# Side-chain swaps in a nanobody against a Streptomyces anti-sigma factor antagonist

An arginine stands out at one edge of this site, offering a positive charge beside a largely helical surface of leucines and small residues. It belongs to the target, an anti-sigma factor antagonist from Streptomyces, and the binder is a 118-residue nanobody. All structures and effects described here are computed, and none has been measured.

Target sequence: MLERSGMDITTSAELSAFVIGVHGDVDLHTAPALDAALAQALREKATRTVVDLSGTGFADSSILGSLLRALRDHREQGQRLILAGPMSDLVTRLFEVTGTLAAFETAPDARAAREQ

Starting nanobody: QVQLVESGGGLVQPGGSLRLSCAASGFLVKDNLMTWVRQAPGKGPEWIAVIVGDVTYYRTDSTKGRFTISRDNAKNTLYLQMTSLKPEDTALYYCAKFDNRRKTLGYRGPGTQVTVSS

Modelled complex:
Amino acid sequence: MLERSGMDITTSAELSAFVIGVHGDVDLHTAPALDAALAQALREKATRTVVDLSGTGFADSSILGSLLRALRDHREQGQRLILAGPMSDLVTRLFEVTGTLAAFETAPDARAAREQ
Amino acid sequence: QVQLVESGGGLVQPGGSLRLSCAASGFLVKDNLMTWVRQAPGKGPEWIAVIVGDVTYYRTDSTKGRFTISRDNAKNTLYLQMTSLKPEDTALYYCAKFDNRRKTLGYRGPGTQVTVSS
């Protein structure tokens, strides 16, 4: 396994949710680990996938590529994708400036995302 | 140096079609989040569509189903295909590159005017 520079992904397969914790920065080099976890979420067939962004201080536009692809794929499978905060100001600005925040179902934290 | 140059605008009747082009230099379109934005007289800018990696996302209100963003990586060029044009689509259209450092759409071209006469 090659070293992941600046990011760690945790996953938890729960009864009704698959929870992905993103810890650290997301960029072109680290996004593949997030992509792998999102693909696994689809295979687990949980009714919802939760992406917990509370551990991410910085993300570049690579995260939008990953999340928008996952959103398309989840919708095709009838599964929900929920972004859980709190999001940093930098991550929030990325979504706001690009106009993409409205694409996603969001929750204030991962606990709320599991219950919605 | 980042440069974006739009073309393909013009005067068109309602119901018509246009394809806008955005030629990019100084960076690769395929490696960046790119957008089309329009600005009508007396209004603020309105983003239309985003392309990043292999995905696209569209504003789902007034332009839904009528506009398609795409790119040609070999020509390093972004496109906006517009159909069923309405007078409300009259605006200056420009492409923009997202600036990951500043978190802005600060790299843009001068734009190309689209005028849909009623």

Numbering runs sequentially along each chain, with no antibody scheme. Each mutant is built on and compared with the baseline, meaning the best design so far.

## Asn100His

If we introduce Asn100His, what we see is much looser predicted binding. The binder's Asn100, in CDR3, rests against target Asp60 and hydrogen-bonds to the backbone of target Ser61. With histidine, the nanobody has no reliable placement on the target. A plausible reading is that the ring cannot reproduce the geometry of the smaller amide, so asparagine stays.

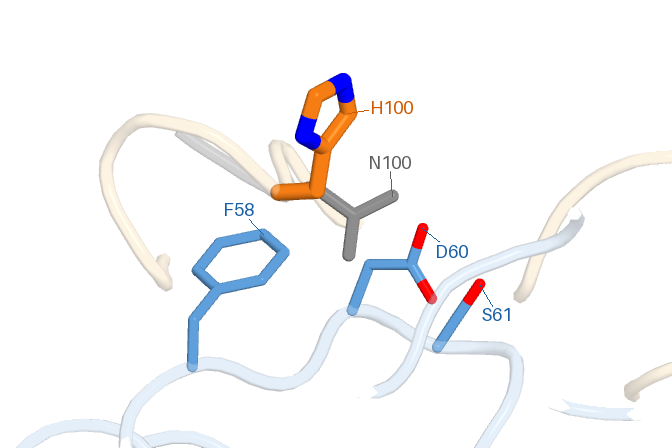
Asn100His beside target Phe58, Asp60 and Ser61, with the old side chain in gray, the new one in orange and target residues in blue. Only one of the repeated predictions is pictured each time, with dashes for its possible hydrogen bonds; the text follows the consensus of the predictions, so the two can differ.

## Leu33Ile

Leu33Ile yields a binder predicted to grip the target far less firmly than the baseline. Leu33, in CDR1, nestles against target Ser61, Leu64 and Thr98, whereas the isoleucine mutant gives no trustworthy complex. These side chains are isomers, so the likely problem is shape: isoleucine branches closer to the backbone. Leucine is retained.

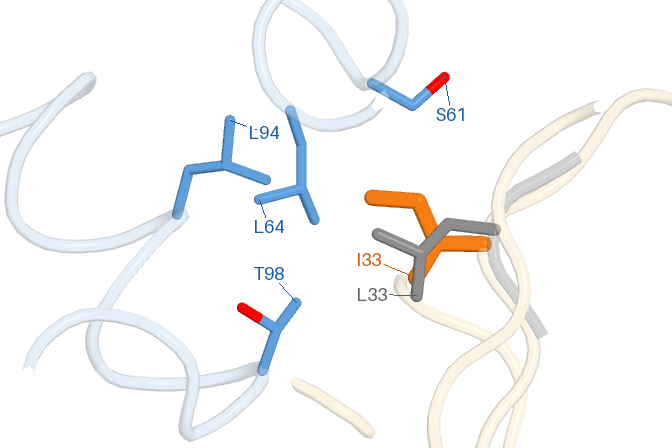
Leu33Ile with target Ser61, Leu64, Leu94 and Thr98.

## Lys103Val

Lys103Val, applied to this binder, yields a tighter predicted complex. In CDR3, lysine lies against target Phe58 and Arg93 and hydrogen-bonds to the backbone of target Ala59. Valine gives up Phe58 and Ala59, keeps the packing and its own backbone hydrogen bond with Arg93, and picks up target Leu94. The binder's framework Trp47 also gains contact with target Thr98.

A compact hydrophobic group probably suits Leu94, and removing a positive charge beside Arg93 may help too. Val103 enters the baseline.

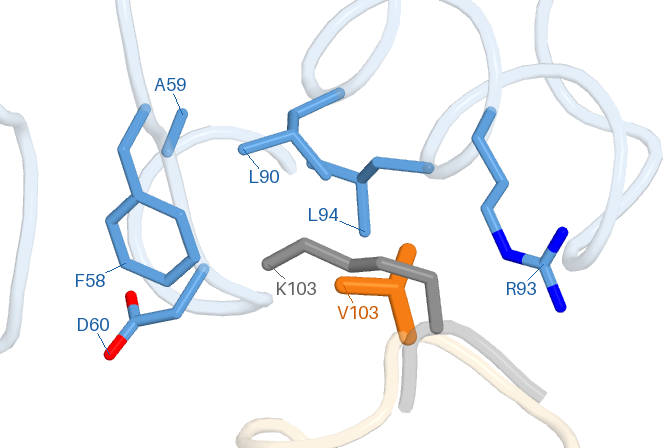
Lys103Val among target Phe58, Ala59, Asp60, Leu90, Arg93 and Leu94.

## Asp54Trp

For the binder carrying Asp54Trp, the modelled association is favored over the baseline. Asp54, in CDR2, forms a salt bridge with target Arg69, while tryptophan only grazes target Arg72. Elsewhere, binder Trp47 gains a hydrogen bond to the backbone of target Val97. The local contacts do not explain the gain, though a small shift in the overall fit might. Trp54 is carried forward.

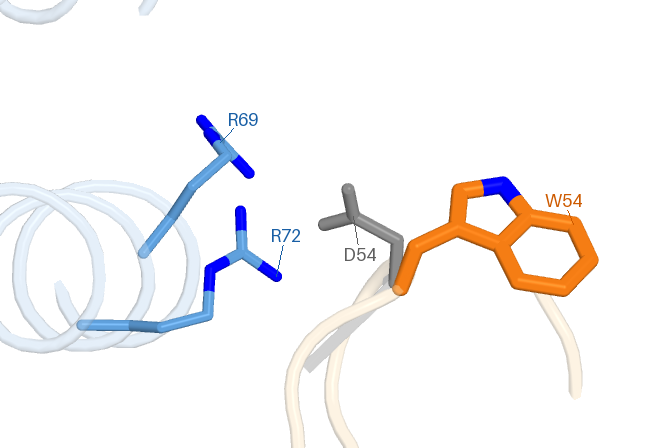
Asp54Trp near target Arg69 and Arg72.

## Val103Gln

Basically, Val103Gln pushes predicted binding downward. Glutamine behaves much like the earlier lysine, reaching target Phe58 and the backbone of Ala59. Its backbone hydrogen bond to target Arg93 survives, but the packing on Arg93 and Leu94 goes, and binder Trp47 loses target Thr98. This suggests that nonpolar contact with the helix is worth more than a polar link to the loop. Valine stays.

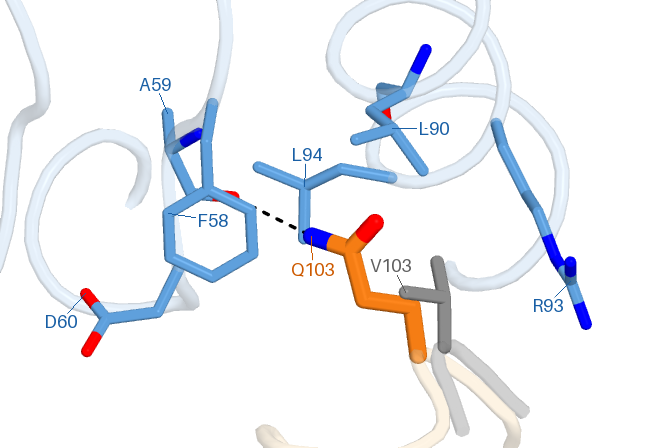
Val103Gln among target Phe58, Ala59, Asp60, Leu90, Arg93 and Leu94.

## Arg102Trp

The Arg102Trp mutant is classed as strongly affinity-reducing in the prediction. Arg102, in CDR3, merely brushes target Arg93, yet with tryptophan no dependable binding arrangement emerges. So faint a contact cannot account for the loss; perhaps the bulky indole disturbs the CDR3 loop. The swap is dropped.

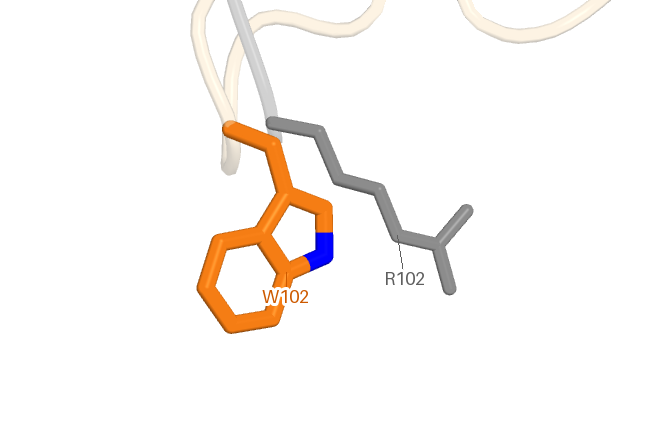
Arg102Trp, with no target residue close enough to be drawn.

## Gly53Gln

If we introduce Gly53Gln, we see tighter computed binding. Glycine at this CDR2 position has no lasting contact with the target, while glutamine hydrogen-bonds to target Arg69. An amide is a good acceptor for arginine, and it probably supplies a polar partner that has been missing since binder Asp54 was replaced. Gln53 joins the baseline.

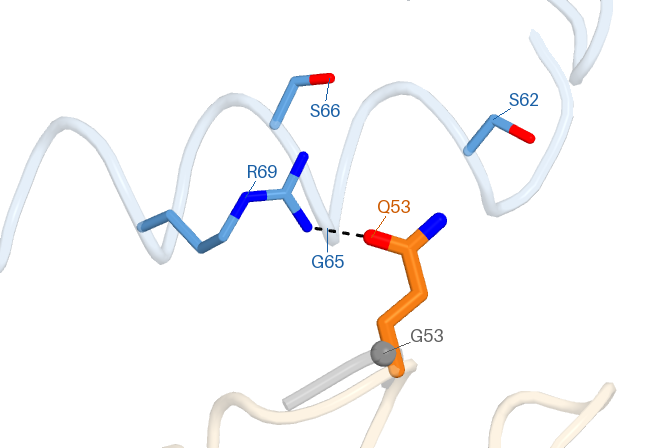
Gly53Gln with target Ser62, Gly65, Ser66 and Arg69.

## Trp54Asp/Phe98Tyr

Trp54Asp/Phe98Tyr yields a binder expected to hold the target more firmly than the baseline does. In CDR2, Trp54 by now leans on target Arg69, and aspartate keeps that contact while restoring the salt bridge. In CDR3, Tyr98 covers the same target residues as phenylalanine: Ser61, Leu94, Val97 and Thr98.

The charge pair is the visible difference, but the swaps arrive together, so neither can take the credit. Aspartate also ranks below tryptophan in the earlier background, which lacks Gln53 and Tyr98. Both swaps are kept.

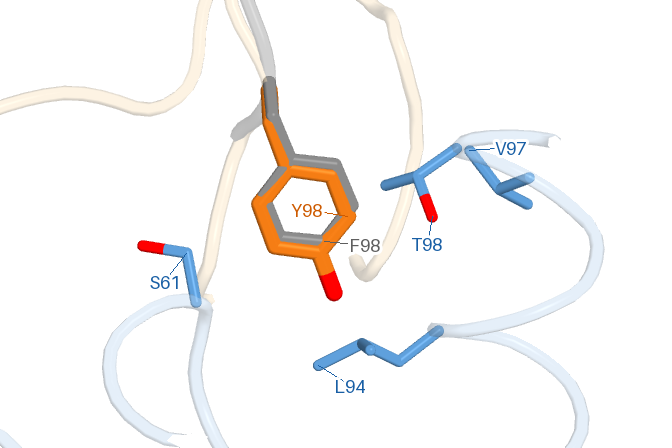
Phe98Tyr against target Ser61, Leu94, Val97 and Thr98.

## Leu33Met

Leu33Met, applied to this baseline, yields a much looser binder in the prediction. Methionine touches the same target residues as leucine, Ser61, Leu64 and Thr98, but binder Trp47 loses its hydrogen bond to the backbone of target Val97. The longer, unbranched chain may fill the space less snugly and unsettle nearby contacts. Leu33 remains.

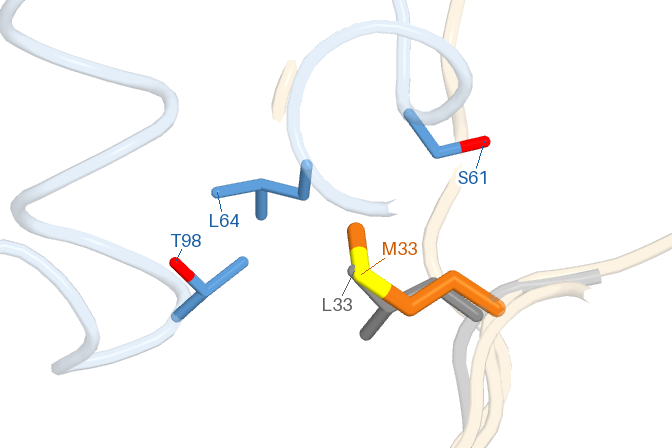
Leu33Met with target Ser61, Leu64 and Thr98.

## Arg102Ser

For the binder carrying Arg102Ser, predicted association is on par with the baseline. Serine gives up the arginine's glancing contact with target Arg93, and binder Val50 comes to rest on target Thr100. The arginine side chain appears to contribute little, and the baseline is unchanged.

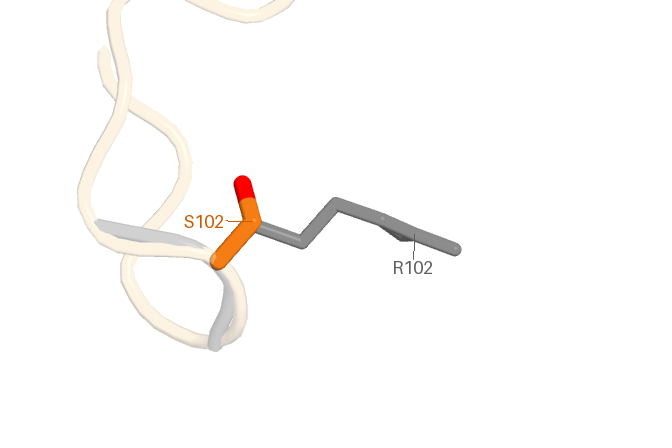
Arg102Ser, with no target residue near enough to show.

## Arg102Tyr

Basically, Arg102Tyr leaves predicted binding where it is. Tyrosine skims target Arg93 just as arginine does, and binder Asn100 loses a hydrogen bond to target Ser61 at no evident cost. Since an aromatic ring is tolerated here, the tryptophan result may reflect that particular ring or the earlier baseline. Arg102 stays.

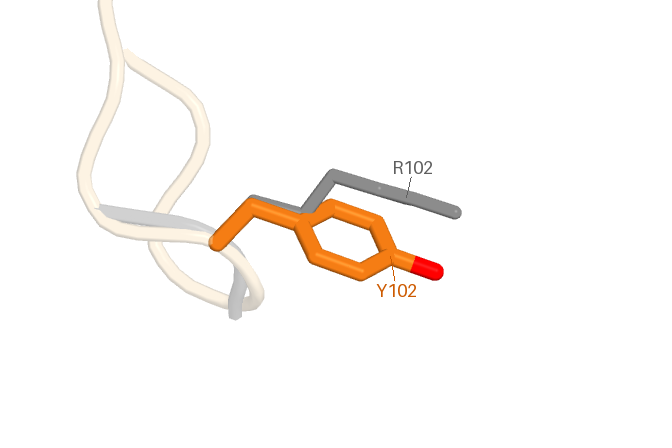
Arg102Tyr, with no target residue within drawing range.

## Leu33Tyr

The Leu33Tyr mutant is predicted to be strongly affinity-reducing. Leucine's fit against target Ser61, Leu64 and Thr98 gives way to a complex too uncertain to interpret. The phenol ring is probably too large, and together with isoleucine and methionine it points to a space closely matched to leucine, which is kept.

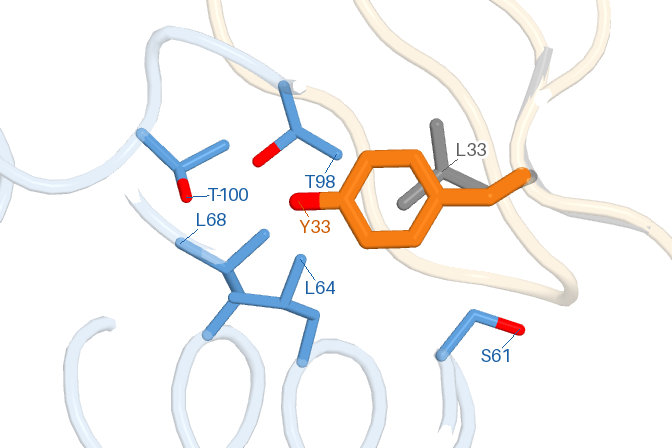
Leu33Tyr laid onto the earlier design's pose, with target Ser61, Leu64, Leu68, Thr98 and Thr100.

## Val55Ile

If we introduce Val55Ile, modelled binding holds steady. Val55, in CDR2, sits on target Leu68 and Arg69, and isoleucine extends to Arg72 as well. Binder Arg59 gains contact with target Ala102, while binder Val103 loses its backbone hydrogen bond to target Arg93. There seems to be room for the extra carbon but no net reward, so valine remains.

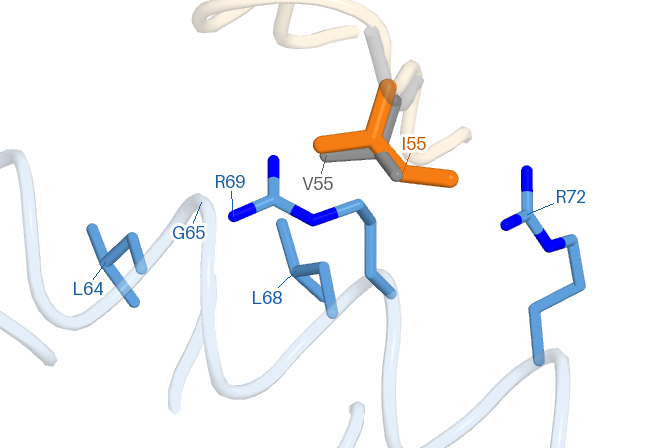
Val55Ile with target Leu64, Gly65, Leu68, Arg69 and Arg72.

## Val103Ile

Val103Ile yields a binder predicted to grip about as firmly as the baseline. Isoleucine keeps the packing on target Arg93 and Leu94 and adds Phe58 and Leu90, but loses the backbone hydrogen bond to Arg93. These changes may offset each other. Both valine and isoleucine reach Leu94, which the less favored lysine and glutamine miss. The baseline keeps valine.

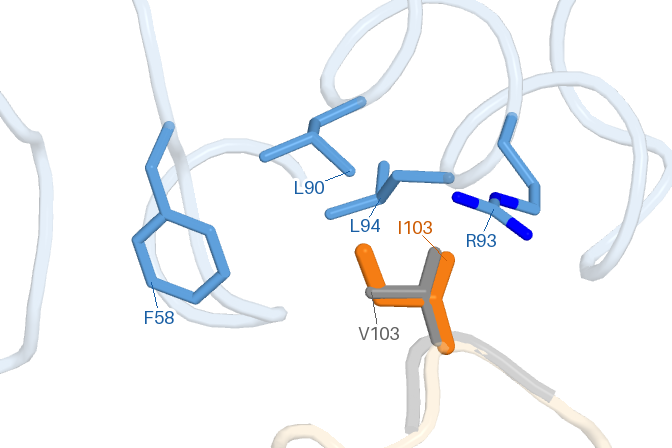
Val103Ile among target Phe58, Leu90, Arg93 and Leu94.

## Tyr57Val

Tyr57Val, applied to this binder, yields a far looser predicted complex. Tyr57, in CDR2, spans target Leu68, Thr100 and Ala103 and hydrogen-bonds to the backbone of that alanine. Valine reaches only Leu68. Both the ring's coverage and the hydrogen bond probably matter, although this swap cannot separate them. Tyrosine is retained.

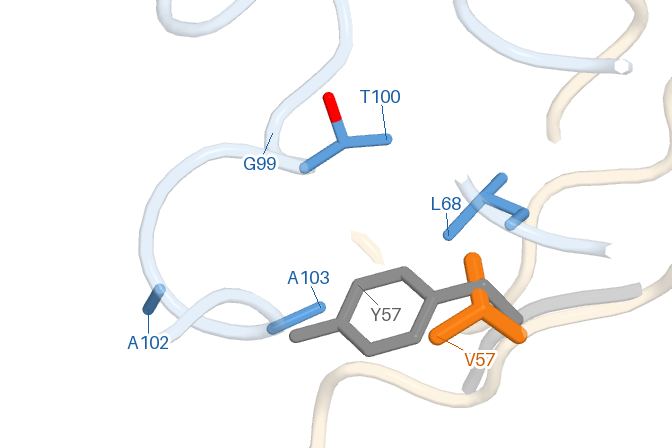
Tyr57Val with target Leu68, Gly99, Thr100, Ala102 and Ala103.

## Val52Ile

For the binder carrying Val52Ile, computed association roughly matches the baseline. Val52, in CDR2, lies against target Leu64 and Gly65, where the glycine leaves the helix surface open to a nonpolar group. Isoleucine keeps only Gly65, and binder Arg59 settles against target Ala102. The larger side chain appears to be an adequate substitute, but valine stays.

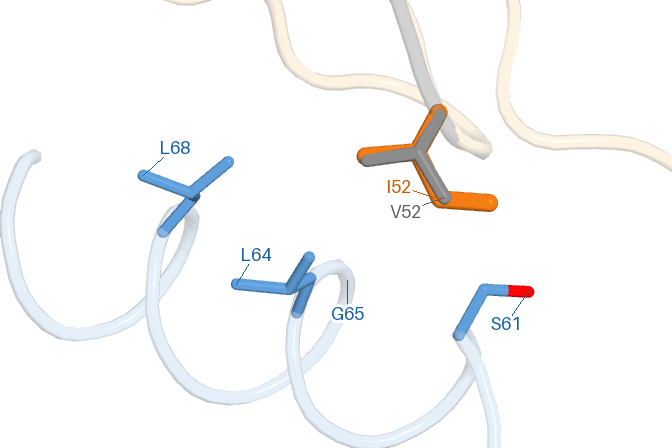
Val52Ile facing target Ser61, Leu64, Gly65 and Leu68.

## Val52Gly

Basically, Val52Gly pushes predicted binding sharply downward. The side chain that covers target Leu64 and Gly65 is gone, and the nanobody can no longer be placed with confidence. Glycine likely leaves a hollow that valine or isoleucine would fill, and it may also make CDR2 floppier. The swap is not kept.

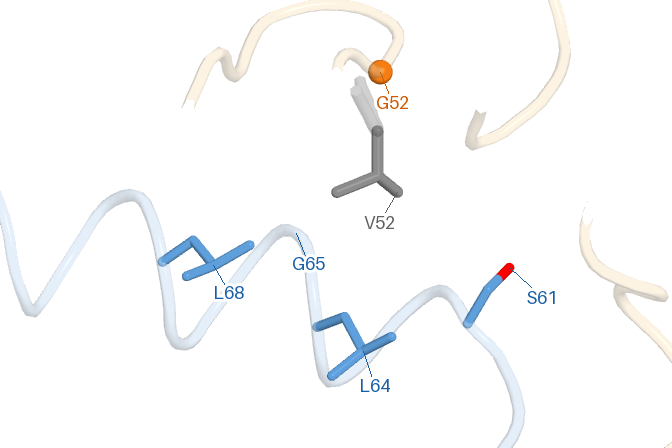
Val52Gly facing target Ser61, Leu64, Gly65 and Leu68.

## Arg59Gly

The Arg59Gly mutant comes out as affinity-neutral in the prediction. Arg59, in CDR2, only grazes target Gly99 and Ala102, and glycine makes no persistent contact. This side chain seems peripheral enough to be dispensable, and the baseline stands.

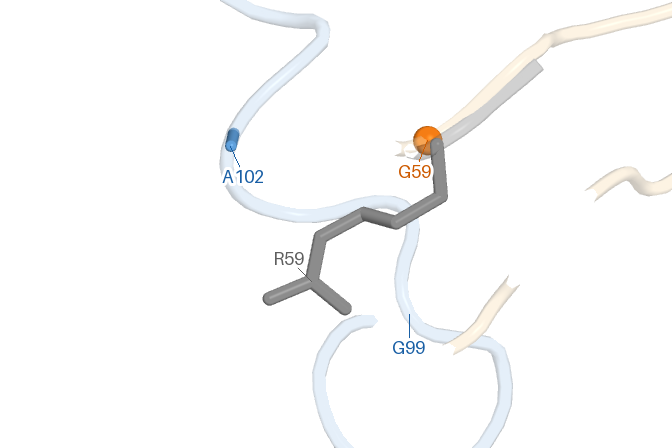
Arg59Gly near target Gly99 and Ala102.

## The resulting design and what this target wants

The best design overall is Gly53Gln/Phe98Tyr/Lys103Val, with position 54 back at its starting aspartate. It is predicted to bind far better than the starting nanobody, and its interface is modelled with confidence.

Final sequence: QVQLVESGGGLVQPGGSLRLSCAASGFLVKDNLMTWVRQAPGKGPEWIAVIVQDVTYYRTDSTKGRFTISRDNAKNTLYLQMTSLKPEDTALYYCAKYDNRRVTLGYRGPGTQVTVSS

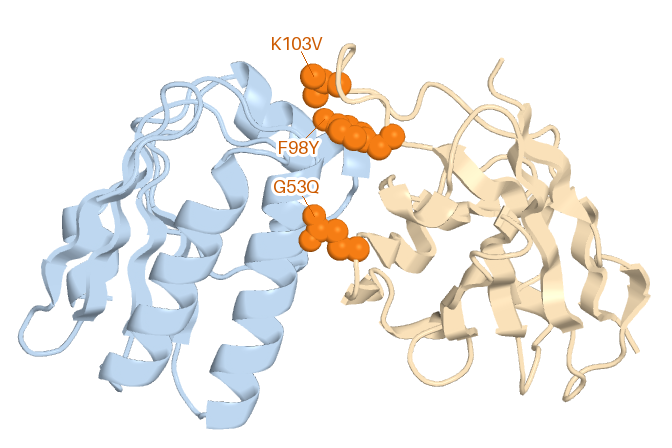
The whole final complex, with the target in pale blue, the binder in pale orange and the side chains that differ from the start as orange spheres.

The predictions favor a closely fitted, largely nonpolar core. Binder position 33 calls for leucine against target Ser61, Leu64 and Thr98, and position 57 for a tyrosine that reaches the backbone of target Ala103. Valine or isoleucine serves at binder positions 52 and 55, along the target helix bearing Gly65 and Leu68, and at position 103, against target Leu94. Binder Trp47 and an aromatic ring at position 98 cover target Val97 and Thr98, although neither position is tested alone.

Around that core, the favored polar groups are binder Asn100 at target Ser61 and binder Gln53 at target Arg69. Binder Asp54 pairs with the same arginine, but is favored only in the company of Gln53 and Tyr98. The binder's arginines at 59 and 102 appear to add little.

The predictions argue against reshaping the binder's Leu33, even conservatively, and against cutting back Val52 or Tyr57. They also disfavor histidine at 100, tryptophan at 102 and long polar side chains at 103.